The target is a DUF6965 domain-containing protein from Prevotellaceae.

Target sequence: MSIPYQKTYDRAVIQELVVWFRERFDRLPQSIQLRPGMVIPDVKVMVRNYFDVVQMHYENPTYGAQVHHLFEVRDCLLAQGFE

Starting minibinder sequence: SEEEELKELKKIYERIKELIAESDDKNADVVLEGNTVYVRVSDLKLLSAVVKHLKKAHRALRKKFYVSVLLNHEYDEKKGVLIFYLRIRVVEKQ

All structures and binding effects here are computed predictions, and none should be taken as an experimental result.

What does Y75F, in the binder's third strand, do to the starting design? The modelled interface is essentially unchanged. Phenylalanine lies against the target's M38 as tyrosine does, and also touches G37. The hydroxyl seems to matter little here, and the starting design remains the reference, the best so far and the basis for the next step.

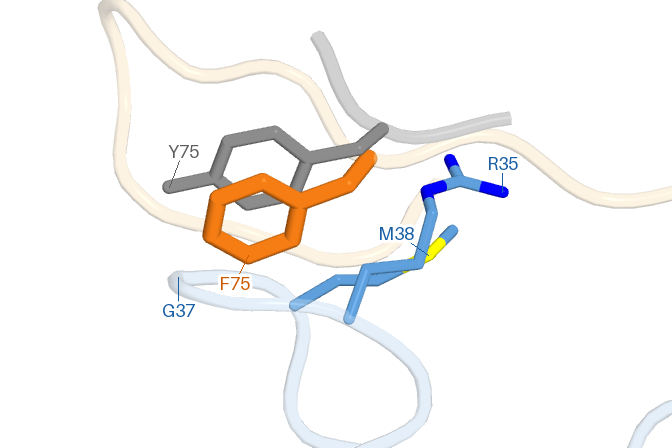
Y75F near the target's R35, G37 and M38, with the old side chain gray, the new one orange and target residues blue. The close-ups each come from a single predicted structure, whose polar contacts are dashed; the text goes by what most predictions agree on, which may be fewer bonds.

What about F84Y, in the fourth strand? The modelled interface improves greatly. Tyrosine keeps the ring's contact with the target's M46, and adds packing and a hydrogen bond with the target's H69. Although the binder's N72 and H73 each give up a hydrogen bond, the likely lesson is that this site suits a ring with a polar tip. F84Y enters the reference.

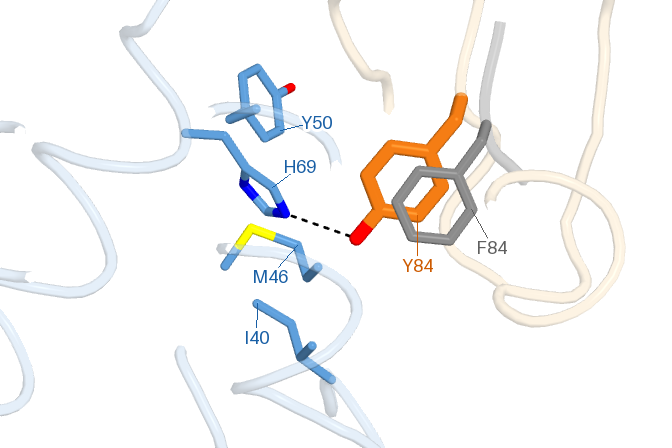
F84Y with the target's I40, M46, Y50 and H69.

How does the design respond to K55E+S68N+Y84E? Its modelled interface deteriorates sharply. In the second helix, a salt bridge to the target's D52 gives way to two negative charges side by side. Glutamate at 84 hydrogen-bonds to the target's Y50 but abandons M46 and H69, while the binder's N68 gains a hydrogen bond to the target's N60. Repulsion and the missing ring are both plausible causes, and all three substitutions are dropped.

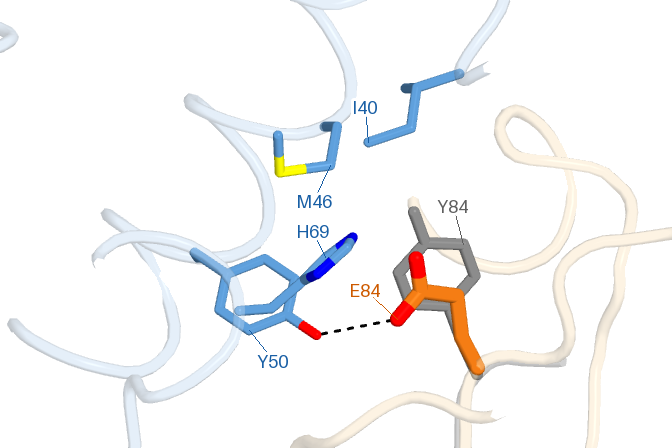
Y84E with the target's I40, M46, Y50 and H69.

And if position 55 changes alone, as K55N? The modelled interface deteriorates, so lysine stays. Its long chain rests on the target's D52 and M56 and ends in a positive charge that pairs with D52. The shorter, neutral asparagine hardly reaches either, which suggests that length, charge or both are useful here.

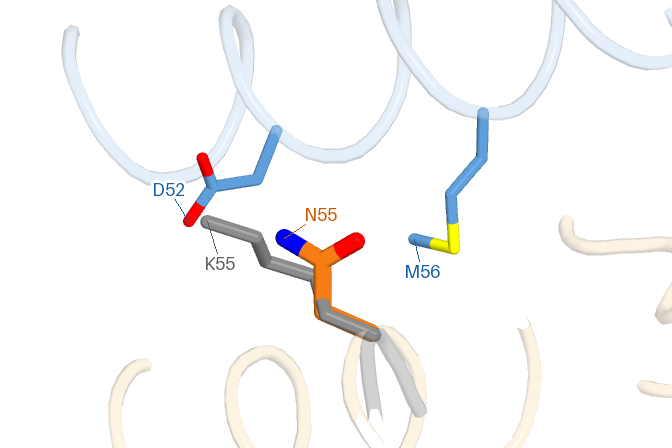
K55N with the target's D52 and M56.

Where does K55H+L70T+E77N lead? It brings a large deterioration of the modelled interface and is set aside. Histidine touches the target's Q55 and M56 but forms no salt bridge with D52. The binder's loop residue 77 also loses its salt bridge, to the target's R35, while threonine at 70 settles against the target's Q66. The lost charge pairs probably contribute, though this step cannot separate them.

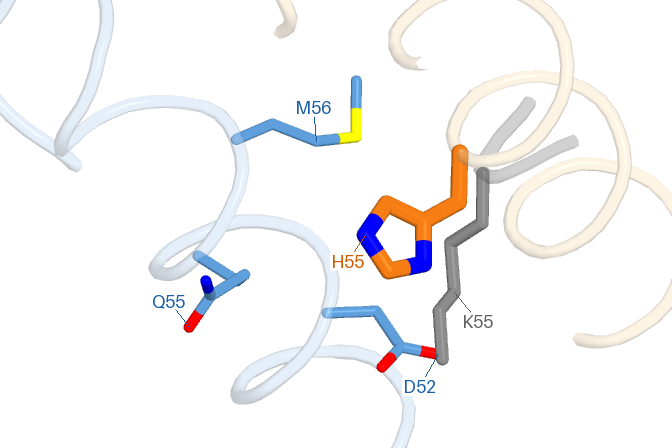
K55H with the target's D52, Q55 and M56.

What follows from Y38W+R40T+L47Y, spanning the second strand and second helix? The modelled interface deteriorates severely, and the variant cannot be placed on the target with confidence. In the reference, the binder's Y38 and R40 cover the target's M1, Y38 also meets I3, and the binder's L47 sits against the target's N49. With no reliable structure to compare, the cause stays unknown. None of the three is kept.

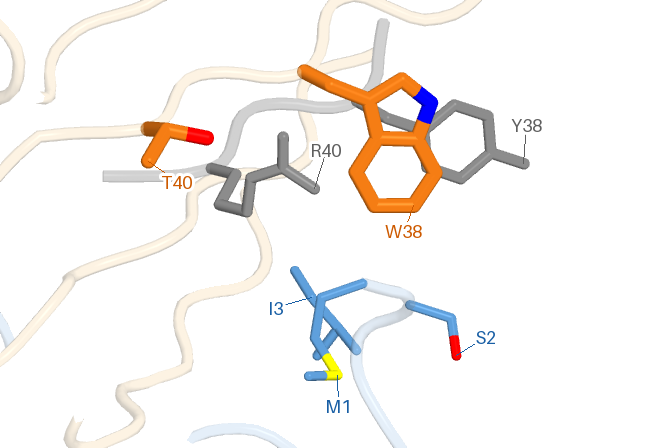
Y38W and R40T with the target's M1, S2 and I3.

How does H73F+E77D+Y85F fare? Again the modelled interface deteriorates heavily, leaving the reference as it is. Histidine at 73, in the third strand, hydrogen-bonds to the target's Q6, H69 and E72; phenylalanine cannot make those side-chain bonds and reaches toward L34, M38, I40 and M46. The shorter aspartate at 77 loses the target's R35, and phenylalanine at 85 loses its I3 and P4. The added hydrophobic contact apparently fails to offset these combined losses.

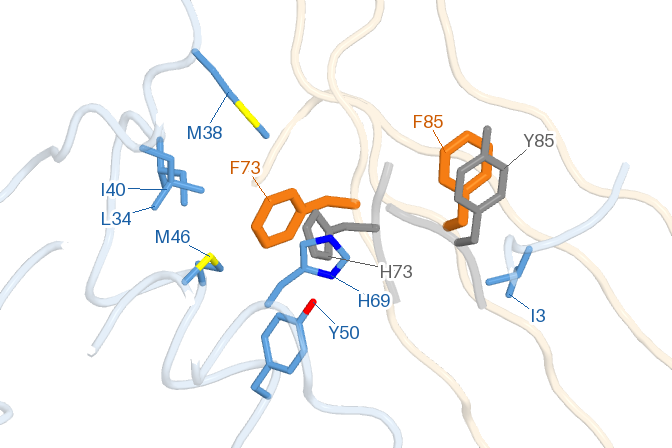
H73F and Y85F with the target's I3, L34, M38, I40, M46, Y50 and H69.

What happens with L82W, in the fourth strand? The modelled interface deteriorates, and the substitution is not adopted at this step. Tryptophan retains leucine's contacts with the target's I40 and H69 and adds L34 and M38. Meanwhile the binder's N72 loses its hydrogen bond to the target's Q66 and gains one to Q6, and the binder's E74 and Y75 each shed a contact. The larger ring may unsettle this version of the third strand.

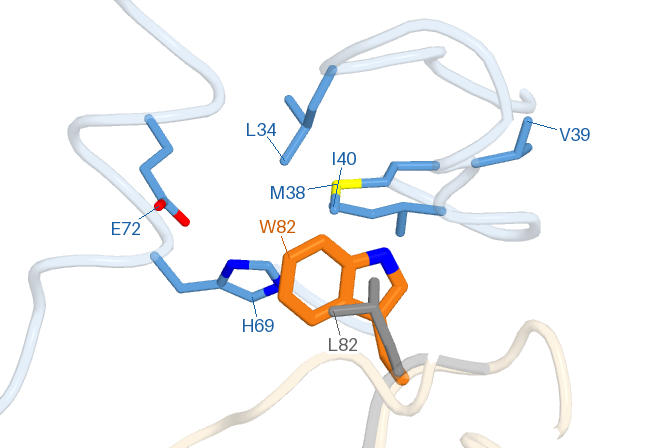
L82W with the target's L34, M38, V39, I40, H69 and E72.

What about the same substitution within L70N+N72M+L82W? This time the modelled interface improves, and all three join the reference. Where leucine at 70 only grazes the target, asparagine hydrogen-bonds to its Q66. Methionine at 72 gives up asparagine's hydrogen bonds and lies along the target's I3, Q6 and Q66, while tryptophan meets L34, I40 and H69. Since L82W alone is unfavorable, the gain presumably depends on one or both third-strand changes.

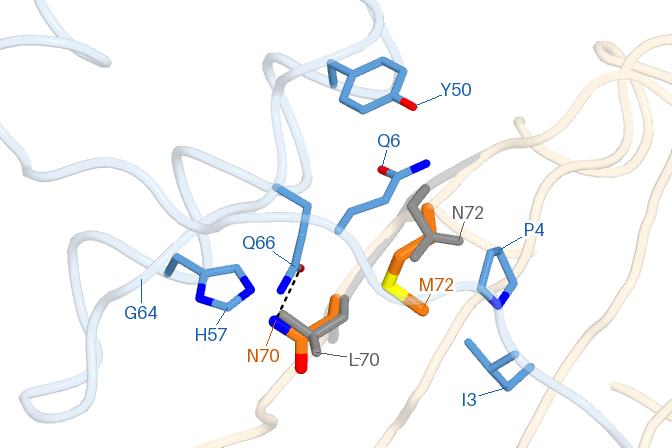
N72M and L70N with the target's I3, P4, Q6, Y50, H57, G64 and Q66.

What is the effect of S48N, in the second helix? A steep deterioration of the modelled interface follows. Serine hydrogen-bonds to the target's N49, whereas asparagine merely brushes V45 and N49, and the binder's nearby L44 and V51 lose contacts with the target's M46 and V53. Both side chains are polar, so size and bonding geometry are the likely difference. Serine stays.

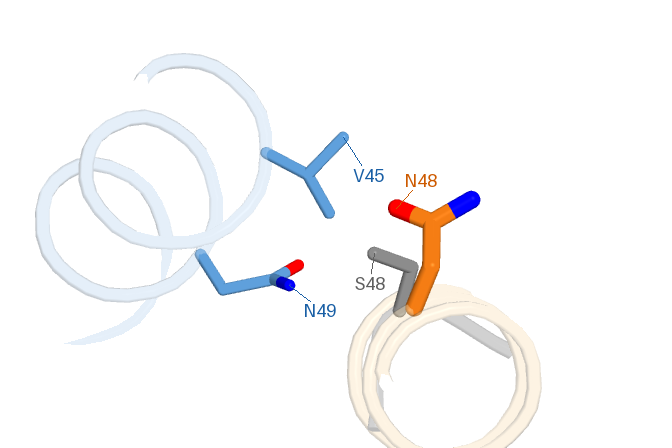
S48N with the target's V45 and N49.

How does Y85T, in the fourth strand, compare? The modelled interface deteriorates. Tyrosine spreads over M1, I3 and P4 at the target's N-terminus, while threonine scarcely reaches I3. Phenylalanine also loses these contacts in its earlier combination, so a ring alone may not be enough. The reference keeps tyrosine.

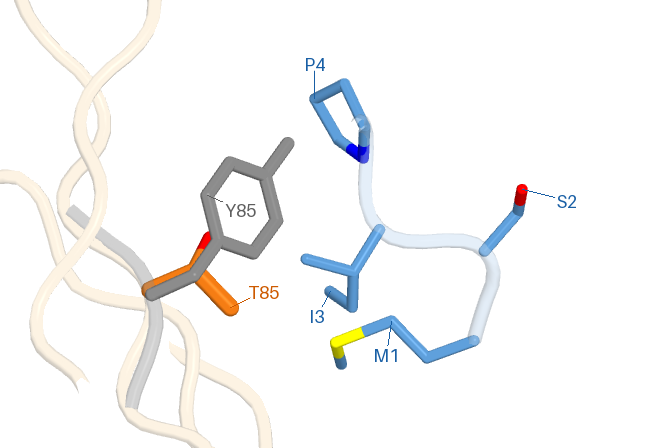
Y85T with the target's M1, S2, I3 and P4.

What does H73S do in the third strand? It improves the modelled interface substantially and is carried forward. Serine gives up histidine's side-chain hydrogen bonds to the target's Q6, H69 and E72, but keeps the backbone bond to Q6, still touches H69 and bonds to Y50. Farther along, the binder's Y66 and V69 gain packing against the target's H57. A small polar residue may let the strand seat better than either histidine or phenylalanine does.

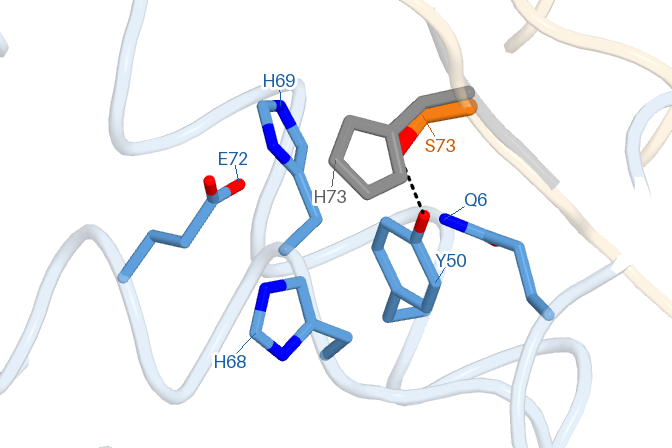
H73S with the target's Q6, Y50, H68, H69 and E72.

What comes of V30A+L44I+E74P? The modelled interface deteriorates markedly, and the set is discarded. Position 30, in the first strand, has little contact either way. In the second helix, leucine at 44 meets the target's P41, D42 and M46, but isoleucine finds only V45. Proline at 74 still touches the target's P4, though it lacks a backbone NH and generally suits strands poorly. Either of these last two changes could be responsible.

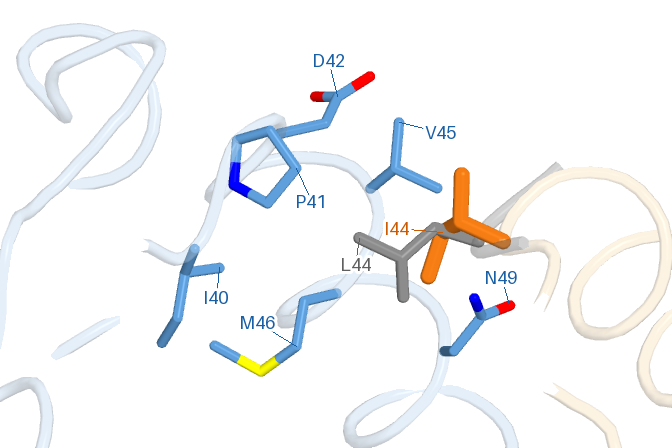
L44I with the target's I40, P41, D42, V45, M46 and N49.

How does Y38N, in the second strand, turn out? The modelled interface holds about level. Asparagine touches the target's I3 just as tyrosine does, so this contact seems not to require a ring. The hydrogen bond from the binder's S73 to the target's Y50 disappears at no evident cost. With nothing gained, the reference retains tyrosine.

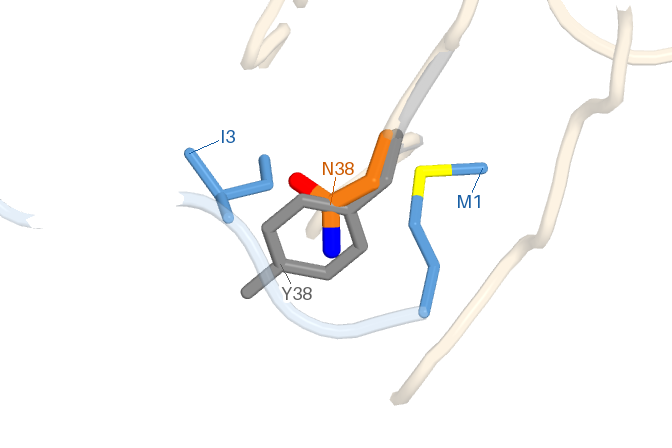
Y38N with the target's M1 and I3.

What about L71I, in the third strand? The deterioration of the modelled interface is large, and leucine remains. Isoleucine keeps the target's Y50 and V53 but loses N49, and the binder's Y66 and V67 lose packing against the target's H57 and M56. The two side chains are the same size, but isoleucine branches closer to the backbone, which may shift how the strand lies on the target.

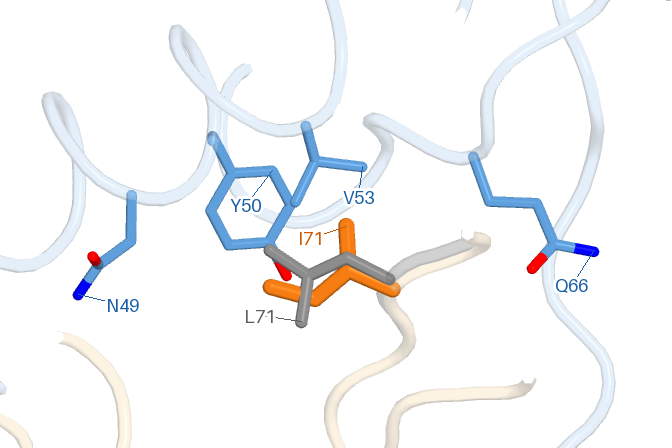
L71I with the target's N49, Y50, V53 and Q66.

And next door, what does N70V do? The modelled interface deteriorates strongly, so asparagine is retained. It hydrogen-bonds to the target's Q66 and the backbone of G64, whereas valine can only rest against Q66. The binder's Y66 and V69 also lose packing with the target's H57. Leucine and threonine miss these hydrogen bonds too, which suggests that asparagine's amide helps anchor the strand.

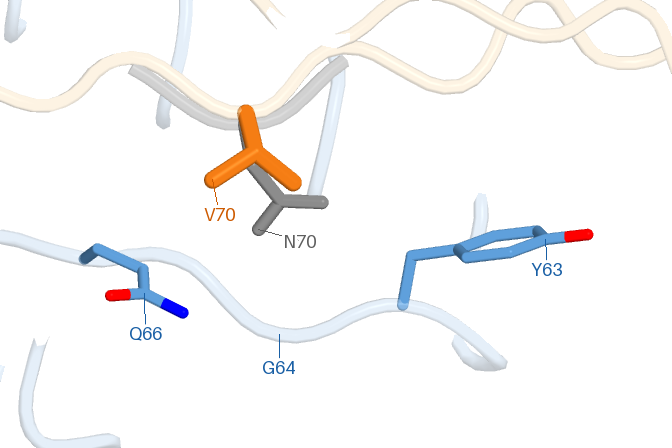
N70V with the target's Y63, G64 and Q66.

What is the result of R40K, in the second strand? There is no real change in the modelled interface. Both long, positively charged side chains lie against the target's M1, and they appear interchangeable there. The bond between the binder's S73 and the target's Y50 again goes without a clear penalty. Arginine stays in the reference.

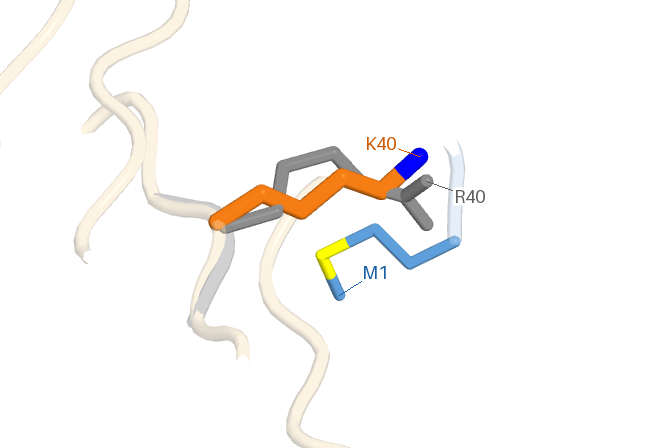
R40K with the target's M1.

How does the design take E74Q, in the third strand? The modelled interface stays much the same, and the reference stands. Glutamine rests on the target's P4 as glutamate does, although the binder's Y66 loses packing with the target's H57. The negative charge seems dispensable for this contact.

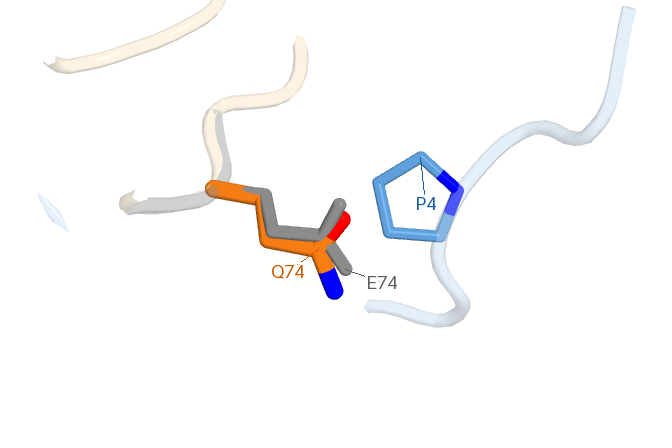
E74Q with the target's P4.

The best design overall carries L70N+N72M+H73S+L82W+F84Y. Its interface is predicted with confidence and is greatly improved over that of the starting design.

Final sequence: SEEEELKELKKIYERIKELIAESDDKNADVVLEGNTVYVRVSDLKLLSAVVKHLKKAHRALRKKFYVSVNLMSEYDEKKGVWIYYLRIRVVEKQ

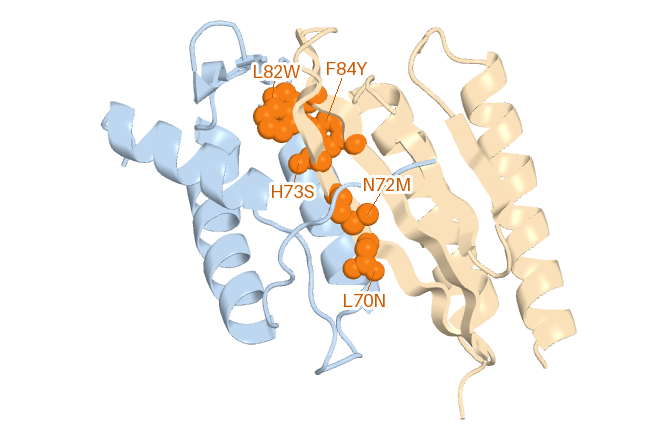
The final complex, with the target pale blue, the binder pale orange and side chains that differ from the start as orange spheres.

What, then, does this target want from a binder? Along the binder's third strand, the predictions favor asparagine at 70 to bond with the target's G64 and Q66, leucine at 71 against its N49, Y50 and V53, and a small serine at 73 beside its H69. In the fourth strand they favor tyrosine at 84, bridging the target's M46 and H69, and tyrosine at 85 over its N-terminus. Tryptophan at 82 is supported only in the company of N70 and M72.

In the binder's second helix, the predictions favor serine at 48 for the target's N49 and lysine at 55 for its D52. Leucine at 44 and the salt bridge from the binder's E77 to the target's R35 also look worth keeping, though they are changed only in combinations. Binder positions 38, 40, 74 and 75 each tolerate the single substitution tried.

The predictions argue against enlarging 48, giving up the lysine at 55, shrinking 85, or placing side chains that branch near the backbone at 70 or 71. With less certainty, they also disfavor glutamate at 84, phenylalanine at 73 and proline at 74. Throughout, precise shape and well-placed polar groups appear to count for more than added bulk.